Target, the human ubiquitin-like protein ISG15: GWDLTVKMLAGNEFQVSLSSSMSVSELKAQITQKIGVHAFQQRLAVHPSGVALQDRVPLASQGLGPGSTVLLVVDKCDEPLSILVRNNKGRSSTYEVRLTQTVAHLKQQVSGLEGVQDDLFWLTFEGKPLEDQLPLGEYGLKPLSTVFMNLRLRGG

Starting design, an 87-residue minibinder: SNLSRYAKGNAFFIKNKEDRKLYQKFLKKLAKGKYKDPDKIEKEAKKKFKDPTIIALVFFAIGEDLKDEDPKLSRKFYQKAFKWADQ

Backbone model:
């Protein structure tokens, strides 16, 4: 496994340990465990070369190895934004959300507007099911993105 | 340019309110101009900020803003950010 130093611009440093894929995804997950910021909030660059980390490239291919240092800046992604949810009848309604809120929280908002209990539907974005425990930012929602509501029908 | 968004996010790490406002104002001014010369911007930042962490935050924000549009220039700003972060 690798031990990496994560240096925050605020002067804080901490170690993370990678034991699985040695990927940017694993690094971001370990940072999340240490300081509670989600992967979509993390901006990383290699110290000292200044190369921004690319999410789809293995860490070793970006010049990192055991003992390497990365620079972290946190983007809070905390501003409200509007998204659309298209119901089962094809009608879209606007919802005010934050990327840091969970899918479960969005489902509660949809449940309240549509009058359908949140265990009776599931949401998709770009063909992907949204998992209740994950924040919206993990799915790459942008202002006016359209999320689809899919009903779990139980006999007619 | 997304410098104003980065200024907002990075300002969280600046505890002194006056420095935070000056940091945000400095980045807003840079967003109106073109940040082509890291050394010139470094000289201006040194006049404005005593805390090297704030100077590092300025350079990191510019590097992030440029990383897709001008990767070579972005790297120069990240290198400045690391220089000041190591102070």
């Amino acid at each position: 496994g690798w031990d990496l130093t994560v240096k925050m611009l605020a002067g804080n440093e901490f170690q993370v340990s990678l034991s699985s894929s040695m990927s940017v995804s694993e690094l971001k997950a370990q940072i999340t465990q240490k300081i509670g910021v989600h992967a979509f909030q993390q901006r990383l660059a290699v110290h000292p070369s200044g190369v921004a980390l690319q999410d789809r490239v293995p860490l070793a291919s970006q010049g990192l190895g055991p003992g390497s240092t990365v620079l972290l800046v946190v983007d809070k992604c905390d501003e409200p934004l509007s998204i659309l949810v298209r119901n089962n009848k094809g009608r879209s309604s606007t919802y005010e959300v934050r990327l840091t809120q969970t899918v479960a929280h969005l489902k509660q908002q949809v449940s309240g507007l549509e009058g359908v209990q949140d265990d009776l539907f599931w949401l998709t974005f770009e063909g992907k099911p949204l998992e209740d425990q994950l924040p919206l930012g993990e799915y790459g929602l942008k202002p006016l993105s359209t999320v689809f509501m899919n009903l779990r029908l139980r006999g007619g | 340019s997304n410098l104003s968004r980065y200024a907002k996010g990075n300002a969280f790490f600046i505890k002194n309110k006056e420095d935070r406002k000056l940091y945000q104002k400095f980045l807003k001014k840079l967003a109106k101009g073109k940040y082509k010369d890291p050394d010139k911007i470094e000289k201006e930042a040194k006049k404005k900020f005593k805390d090297p962490t704030i100077i590092a935050l300025v350079f990191f924000a510019i590097g992030e803003d440029l990383k897709d549009e001008d990767p070579k220039l972005s790297r120069k700003f990240y290198q400045k950010a690391f220089k000041w972060a190591d102070q």

The site lay across ISG15's strands, around L9, R43, A45, L71 and V73, and extended into the loops at H47–A52 and D75–E79. Binder helix 1 ran beside target V74–K76, helix 4 covered the strands, and helix 5 met the H47–A52 loop. All structures and binding outcomes described here were computed predictions, not measurements.

## Step 1: N10L, F12Y, Y78W

Together, N10L, F12Y and Y78W underperformed the starting template in silico. Binder N10 had grazed target V73 and V74, F12 had rested on target K76, and Y78 had fitted against target A45, G50 and A52. The variant could not be placed reliably, so no single edit could be blamed, and none was kept.

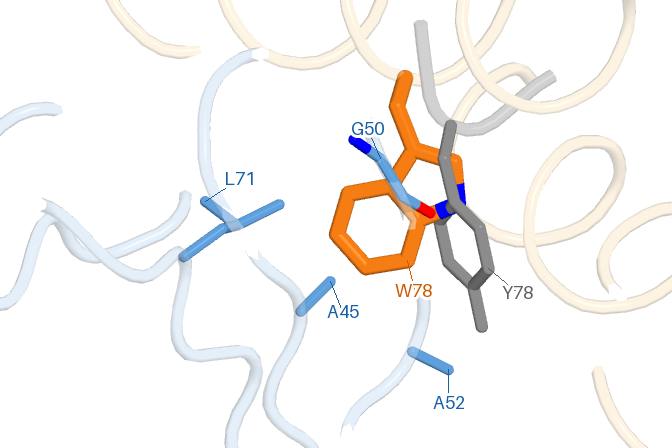
Y78W near target A45, G50, A52 and L71, with the old side chain gray, the new one orange and target residues blue. Only one of the repeated predictions is pictured each time, with dashes for its possible hydrogen bonds; a bond that most other predictions lack is treated as absent in the text.

## Step 2: R5K, Q79W

R5K with Q79W was predicted to destabilize the complex and was dropped. Binder R5 had formed a salt bridge with target D75, close to the like-charged R43, while binder Q79 had hydrogen-bonded to the backbone of target S49. The new pose was too uncertain to show what became of either interaction.

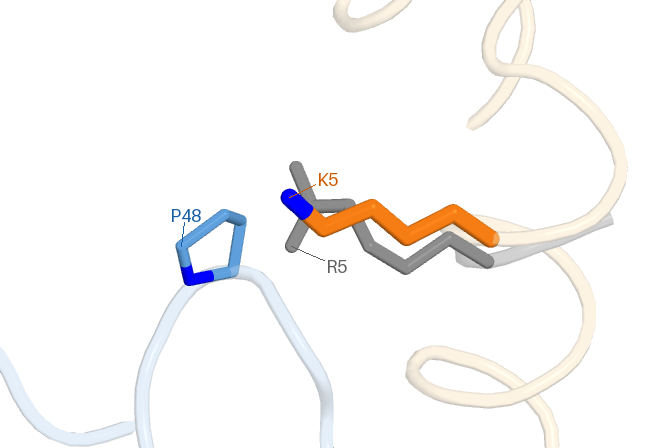
R5K, with the old binder laid onto the new pose and target P48 drawn.

## Step 3: T53W, Q79L

With T53W and Q79L, the modelled interaction got weaker, and the template stood. Binder T53 had only brushed target L9 and A10. Tryptophan would need much more room there, and a leucine side chain could not hydrogen-bond to target S49, but without a dependable pose both explanations remained guesses.

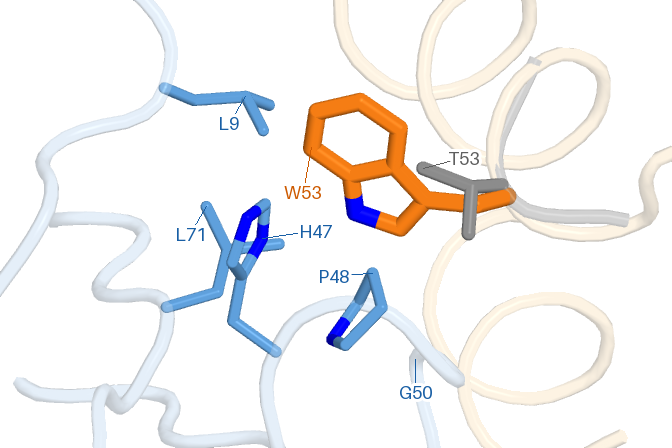
T53W, with the old binder laid onto the new pose and target L9, H47, P48, G50 and L71 drawn.

## Step 4: N10F

N10F alone was expected to enhance affinity greatly. Where asparagine had hardly reached the target from helix 1, phenylalanine lay against R43, V73 and D75. Binder G9 also gained a backbone-to-backbone hydrogen bond with target K76. The ring probably filled an underused space and helped seat the helix. This variant became the template.

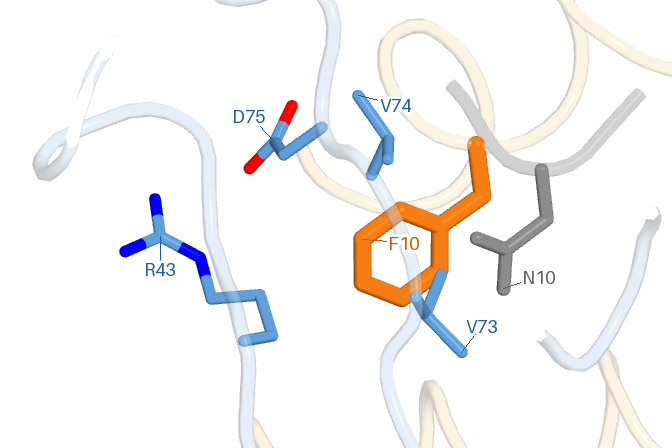
N10F beside target R43, V73, V74 and D75.

## Step 5: F12L, T53K

F12L and T53K left predicted affinity essentially unchanged and were not kept. Leucine preserved the contact with target K76, while binder position 53 shifted from target A10 to L9. Both positions seemed to tolerate some variety.

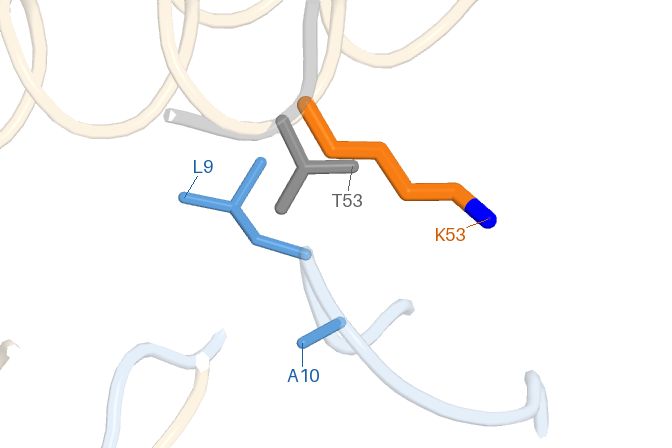
T53K beside target L9 and A10.

## Step 6: F10E, A61N

F10E with A61N was predicted to destabilize the complex severely, and both were discarded. Glutamate gave up the ring's contacts with target R43 and V73 and put a negative charge beside D75. Binder G9 lost its backbone hydrogen bond too. Position 61 made no consistent target contact either way, so F10E was the likelier cause, although A61N might have disturbed the binder's fold.

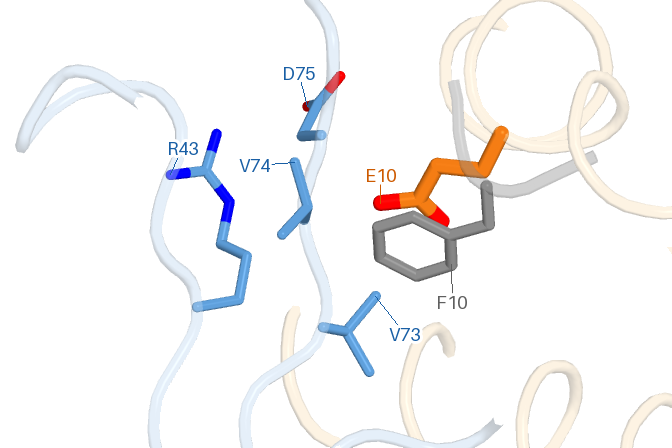
F10E beside target R43, V73, V74 and D75.

## Step 7: E64I

After E64I, the modelled interaction got much weaker, so glutamate stayed. Both side chains rested against target R43, but binder F60, K67 and R75 lost contact with target L9, A52 and G50, respectively, while other contacts formed. The β-branched isoleucine may have shifted helix 4, though the contacts did not clearly explain so large a loss.

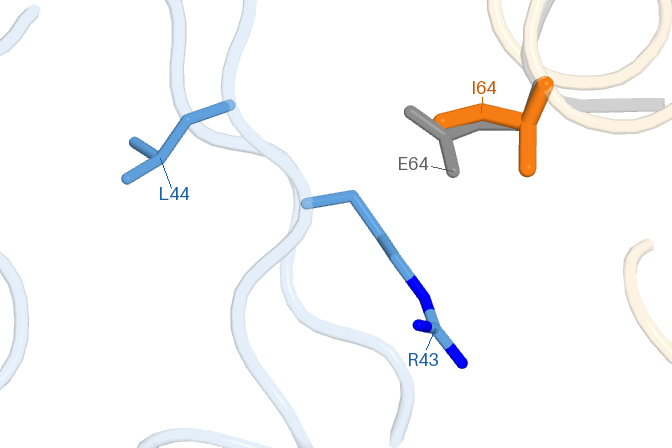
E64I beside target R43 and L44.

## Step 8: G9S, F10L

G9S and F10L were expected to reduce affinity and were set aside. Serine kept the backbone bond to target K76 and added a hydrogen bond to D75. Leucine still met target V73 and D75 but no longer reached R43. The ring's broader surface may have mattered more than the added bond, but the edits were not separated.

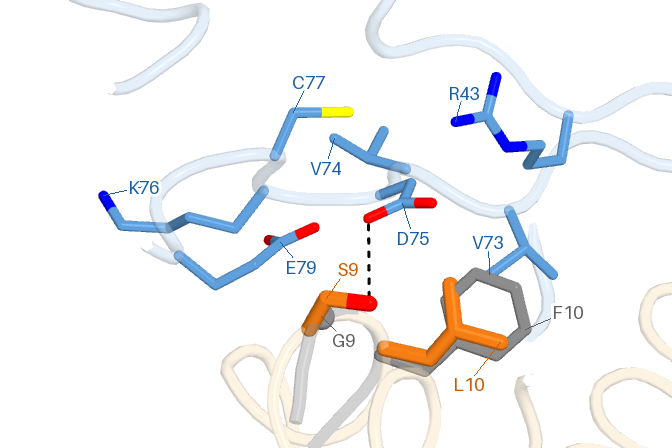
F10L and G9S near target R43, V73–C77 and E79.

## Step 9: L57V

L57V performed on a par with the template in silico and was not adopted. Leucine had sat against target L9 and V73, which the shorter valine only skimmed. Close packing at this helix 4 position was apparently dispensable.

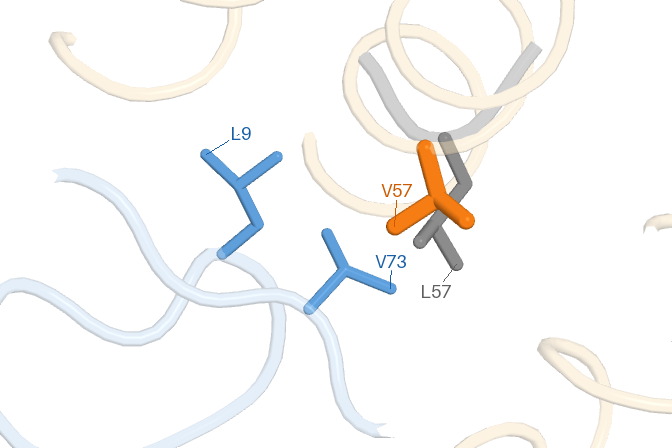
L57V beside target L9 and V73.

## Step 10: F13N, T53H, E64M

The combination of F13N, T53H and E64M was predicted to stabilize the complex. Binder position 13 traded packing against target V74 and K76 for a hydrogen bond to the V74 backbone. Histidine reached target L9 as well as A10, and methionine retained the contact with R43. Unbranched and flexible, methionine may have suited the helix better than isoleucine had, though no edit could be credited alone. All three entered the template.

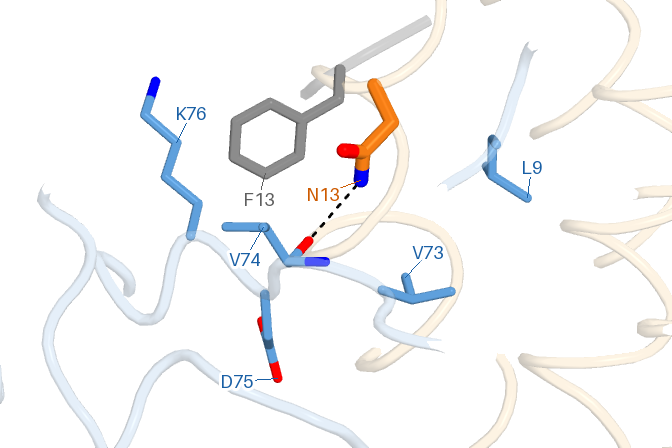
F13N near target L9 and V73–K76.

## Step 11: F12E, F60V, Q79L

F12E, F60V and Q79L underperformed by a wide margin in silico and were rejected. Binder F12 had covered target V74 and K76, F60 had spanned target R43, L71 and V73, and Q79 had hydrogen-bonded to the target backbone at P48 and S49. Removing the central F60 ring was a plausible cause, but no reliable pose emerged to support that.

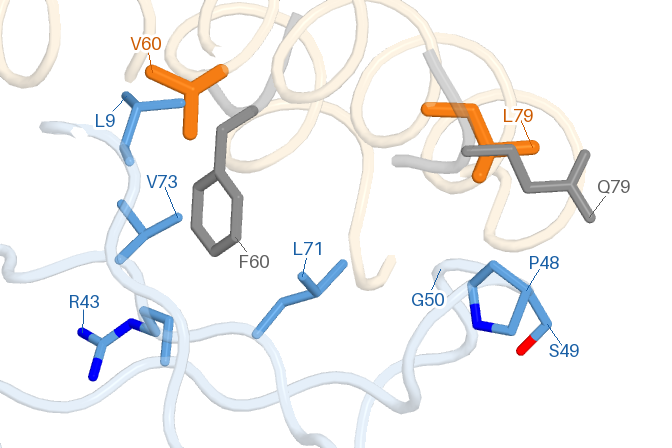
F60V and Q79L with target L9, R43, P48–G50, L71 and V73.

## Step 12: K67F, Y78Q, Q79L

K67F, Y78Q and Q79L were expected to reduce affinity sharply, leaving the template as it was. Binder position 67 left target A52 and merely grazed Q54. Glutamine at 78 kept only a faint touch on target G50, where tyrosine had also covered A45 and A52, and leucine at 79 lost the backbone hydrogen bonds. Together, the edits seemed to loosen the hold on this loop.

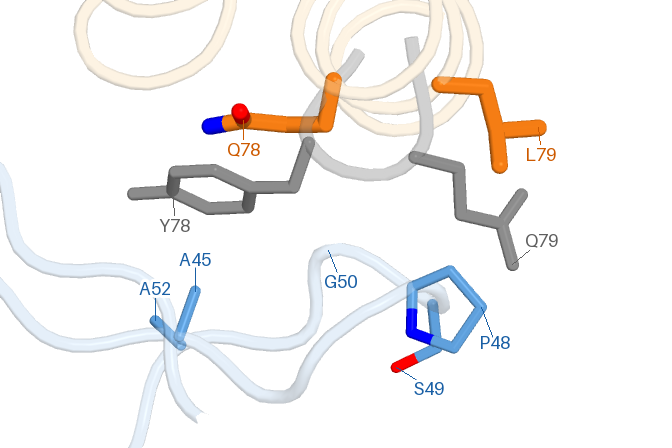
Q79L and Y78Q near target A45, P48–G50 and A52.

## Step 13: F12S, Y78F

With F12S and Y78F, the modelled interaction got stronger, and both joined the template. Phenylalanine at 78 kept tyrosine's contacts with target A45, G50 and A52, suggesting that the hydroxyl was unnecessary. Serine withdrew from target V74 and scarcely reached K76, while binder F60 picked up target L44. The contacts left the source of the gain unclear.

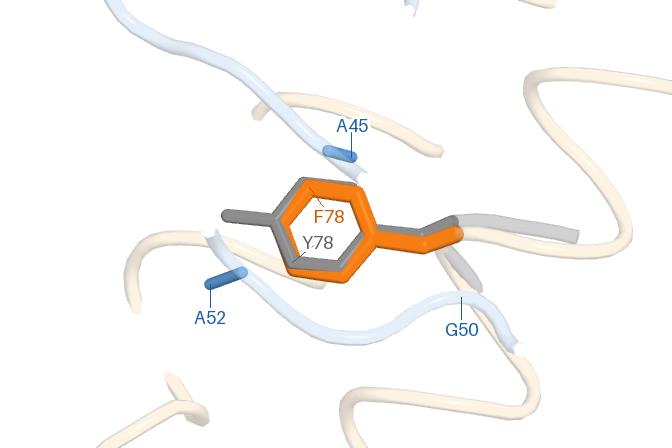
Y78F beside target A45, G50 and A52.

## Step 14: Q79H

Q79H made no appreciable difference to predicted affinity, so glutamine remained. Histidine kept the packing and backbone hydrogen bond at target S49 and added a bond to the P48 backbone. Either polar side chain appeared able to serve this loop.

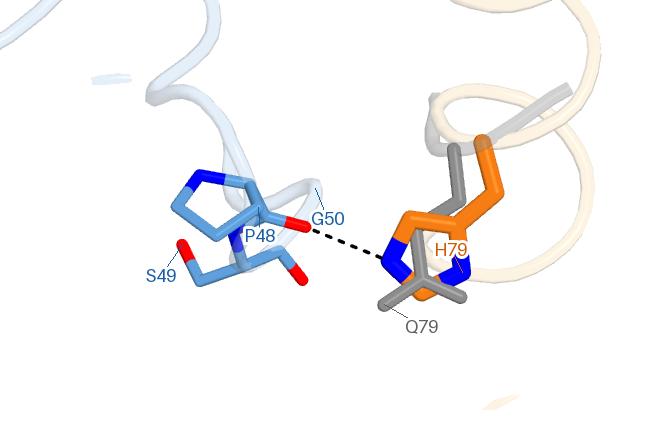
Q79H beside target P48, S49 and G50.

## Step 15: F10E, N13F

F10E with N13F was predicted to destabilize the complex markedly, and neither was kept. Glutamate touched target V73 but again sat near the negative D75, and binder G9 again lost its bond to target K76. Phenylalanine at 13 replaced the hydrogen bond to target V74 with packing. The resemblance to step 6 pointed to F10E, without isolating it.

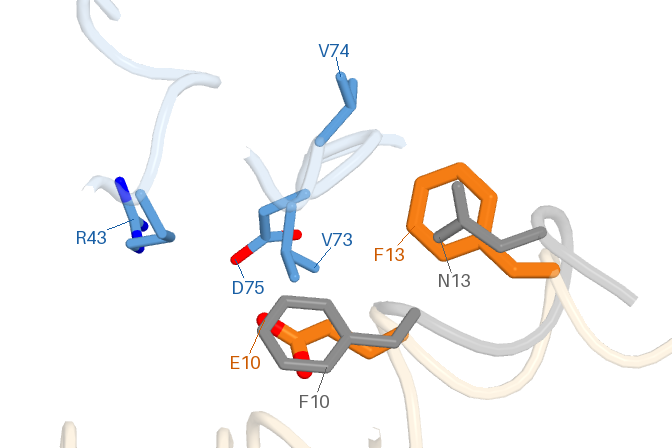
F10E and N13F beside target R43, V73, V74 and D75.

## The resulting design

The best design came from step 13 and far outperformed the start in silico, carrying N10F, F12S, F13N, T53H, E64M and Y78F.

Its sequence: SNLSRYAKGFASNIKNKEDRKLYQKFLKKLAKGKYKDPDKIEKEAKKKFKDPHIIALVFFAIGMDLKDEDPKLSRKFFQKAFKWADQ

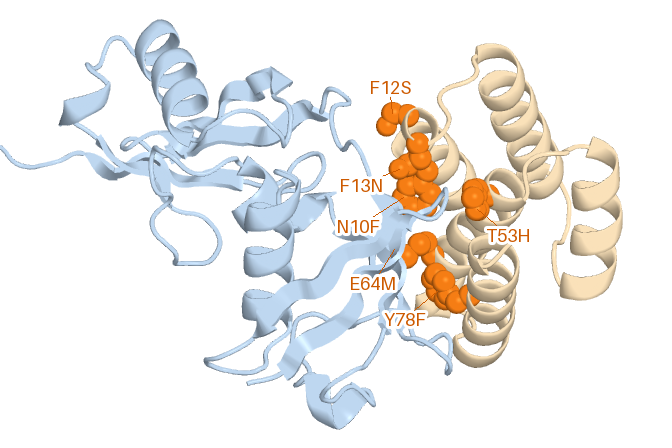
The final complex, with the target pale blue, the binder pale orange and side chains that differ from the start as orange spheres.

The predictions favored aromatic rings spread across ISG15's strands. The clearest case was binder F10, against target R43, V73 and D75. Binder F60 and F78 extended that cover toward target L71 and A52, though they were only edited in combinations. Binder F82, against target A45–H47, V70 and L71, was never varied.

Around the rings, the favored designs hydrogen-bonded to the target backbone through binder G9, N13 and glutamine or histidine at 79, while binder R5 and D86 formed salt bridges. Methionine was accommodated at 64, histidine at 53, and smaller side chains at 12 and 57. The predictions argued against isoleucine at 64 and, less directly, against an acidic or smaller residue at 10, losing the ring at 60 or 78, and leucine or tryptophan at 79.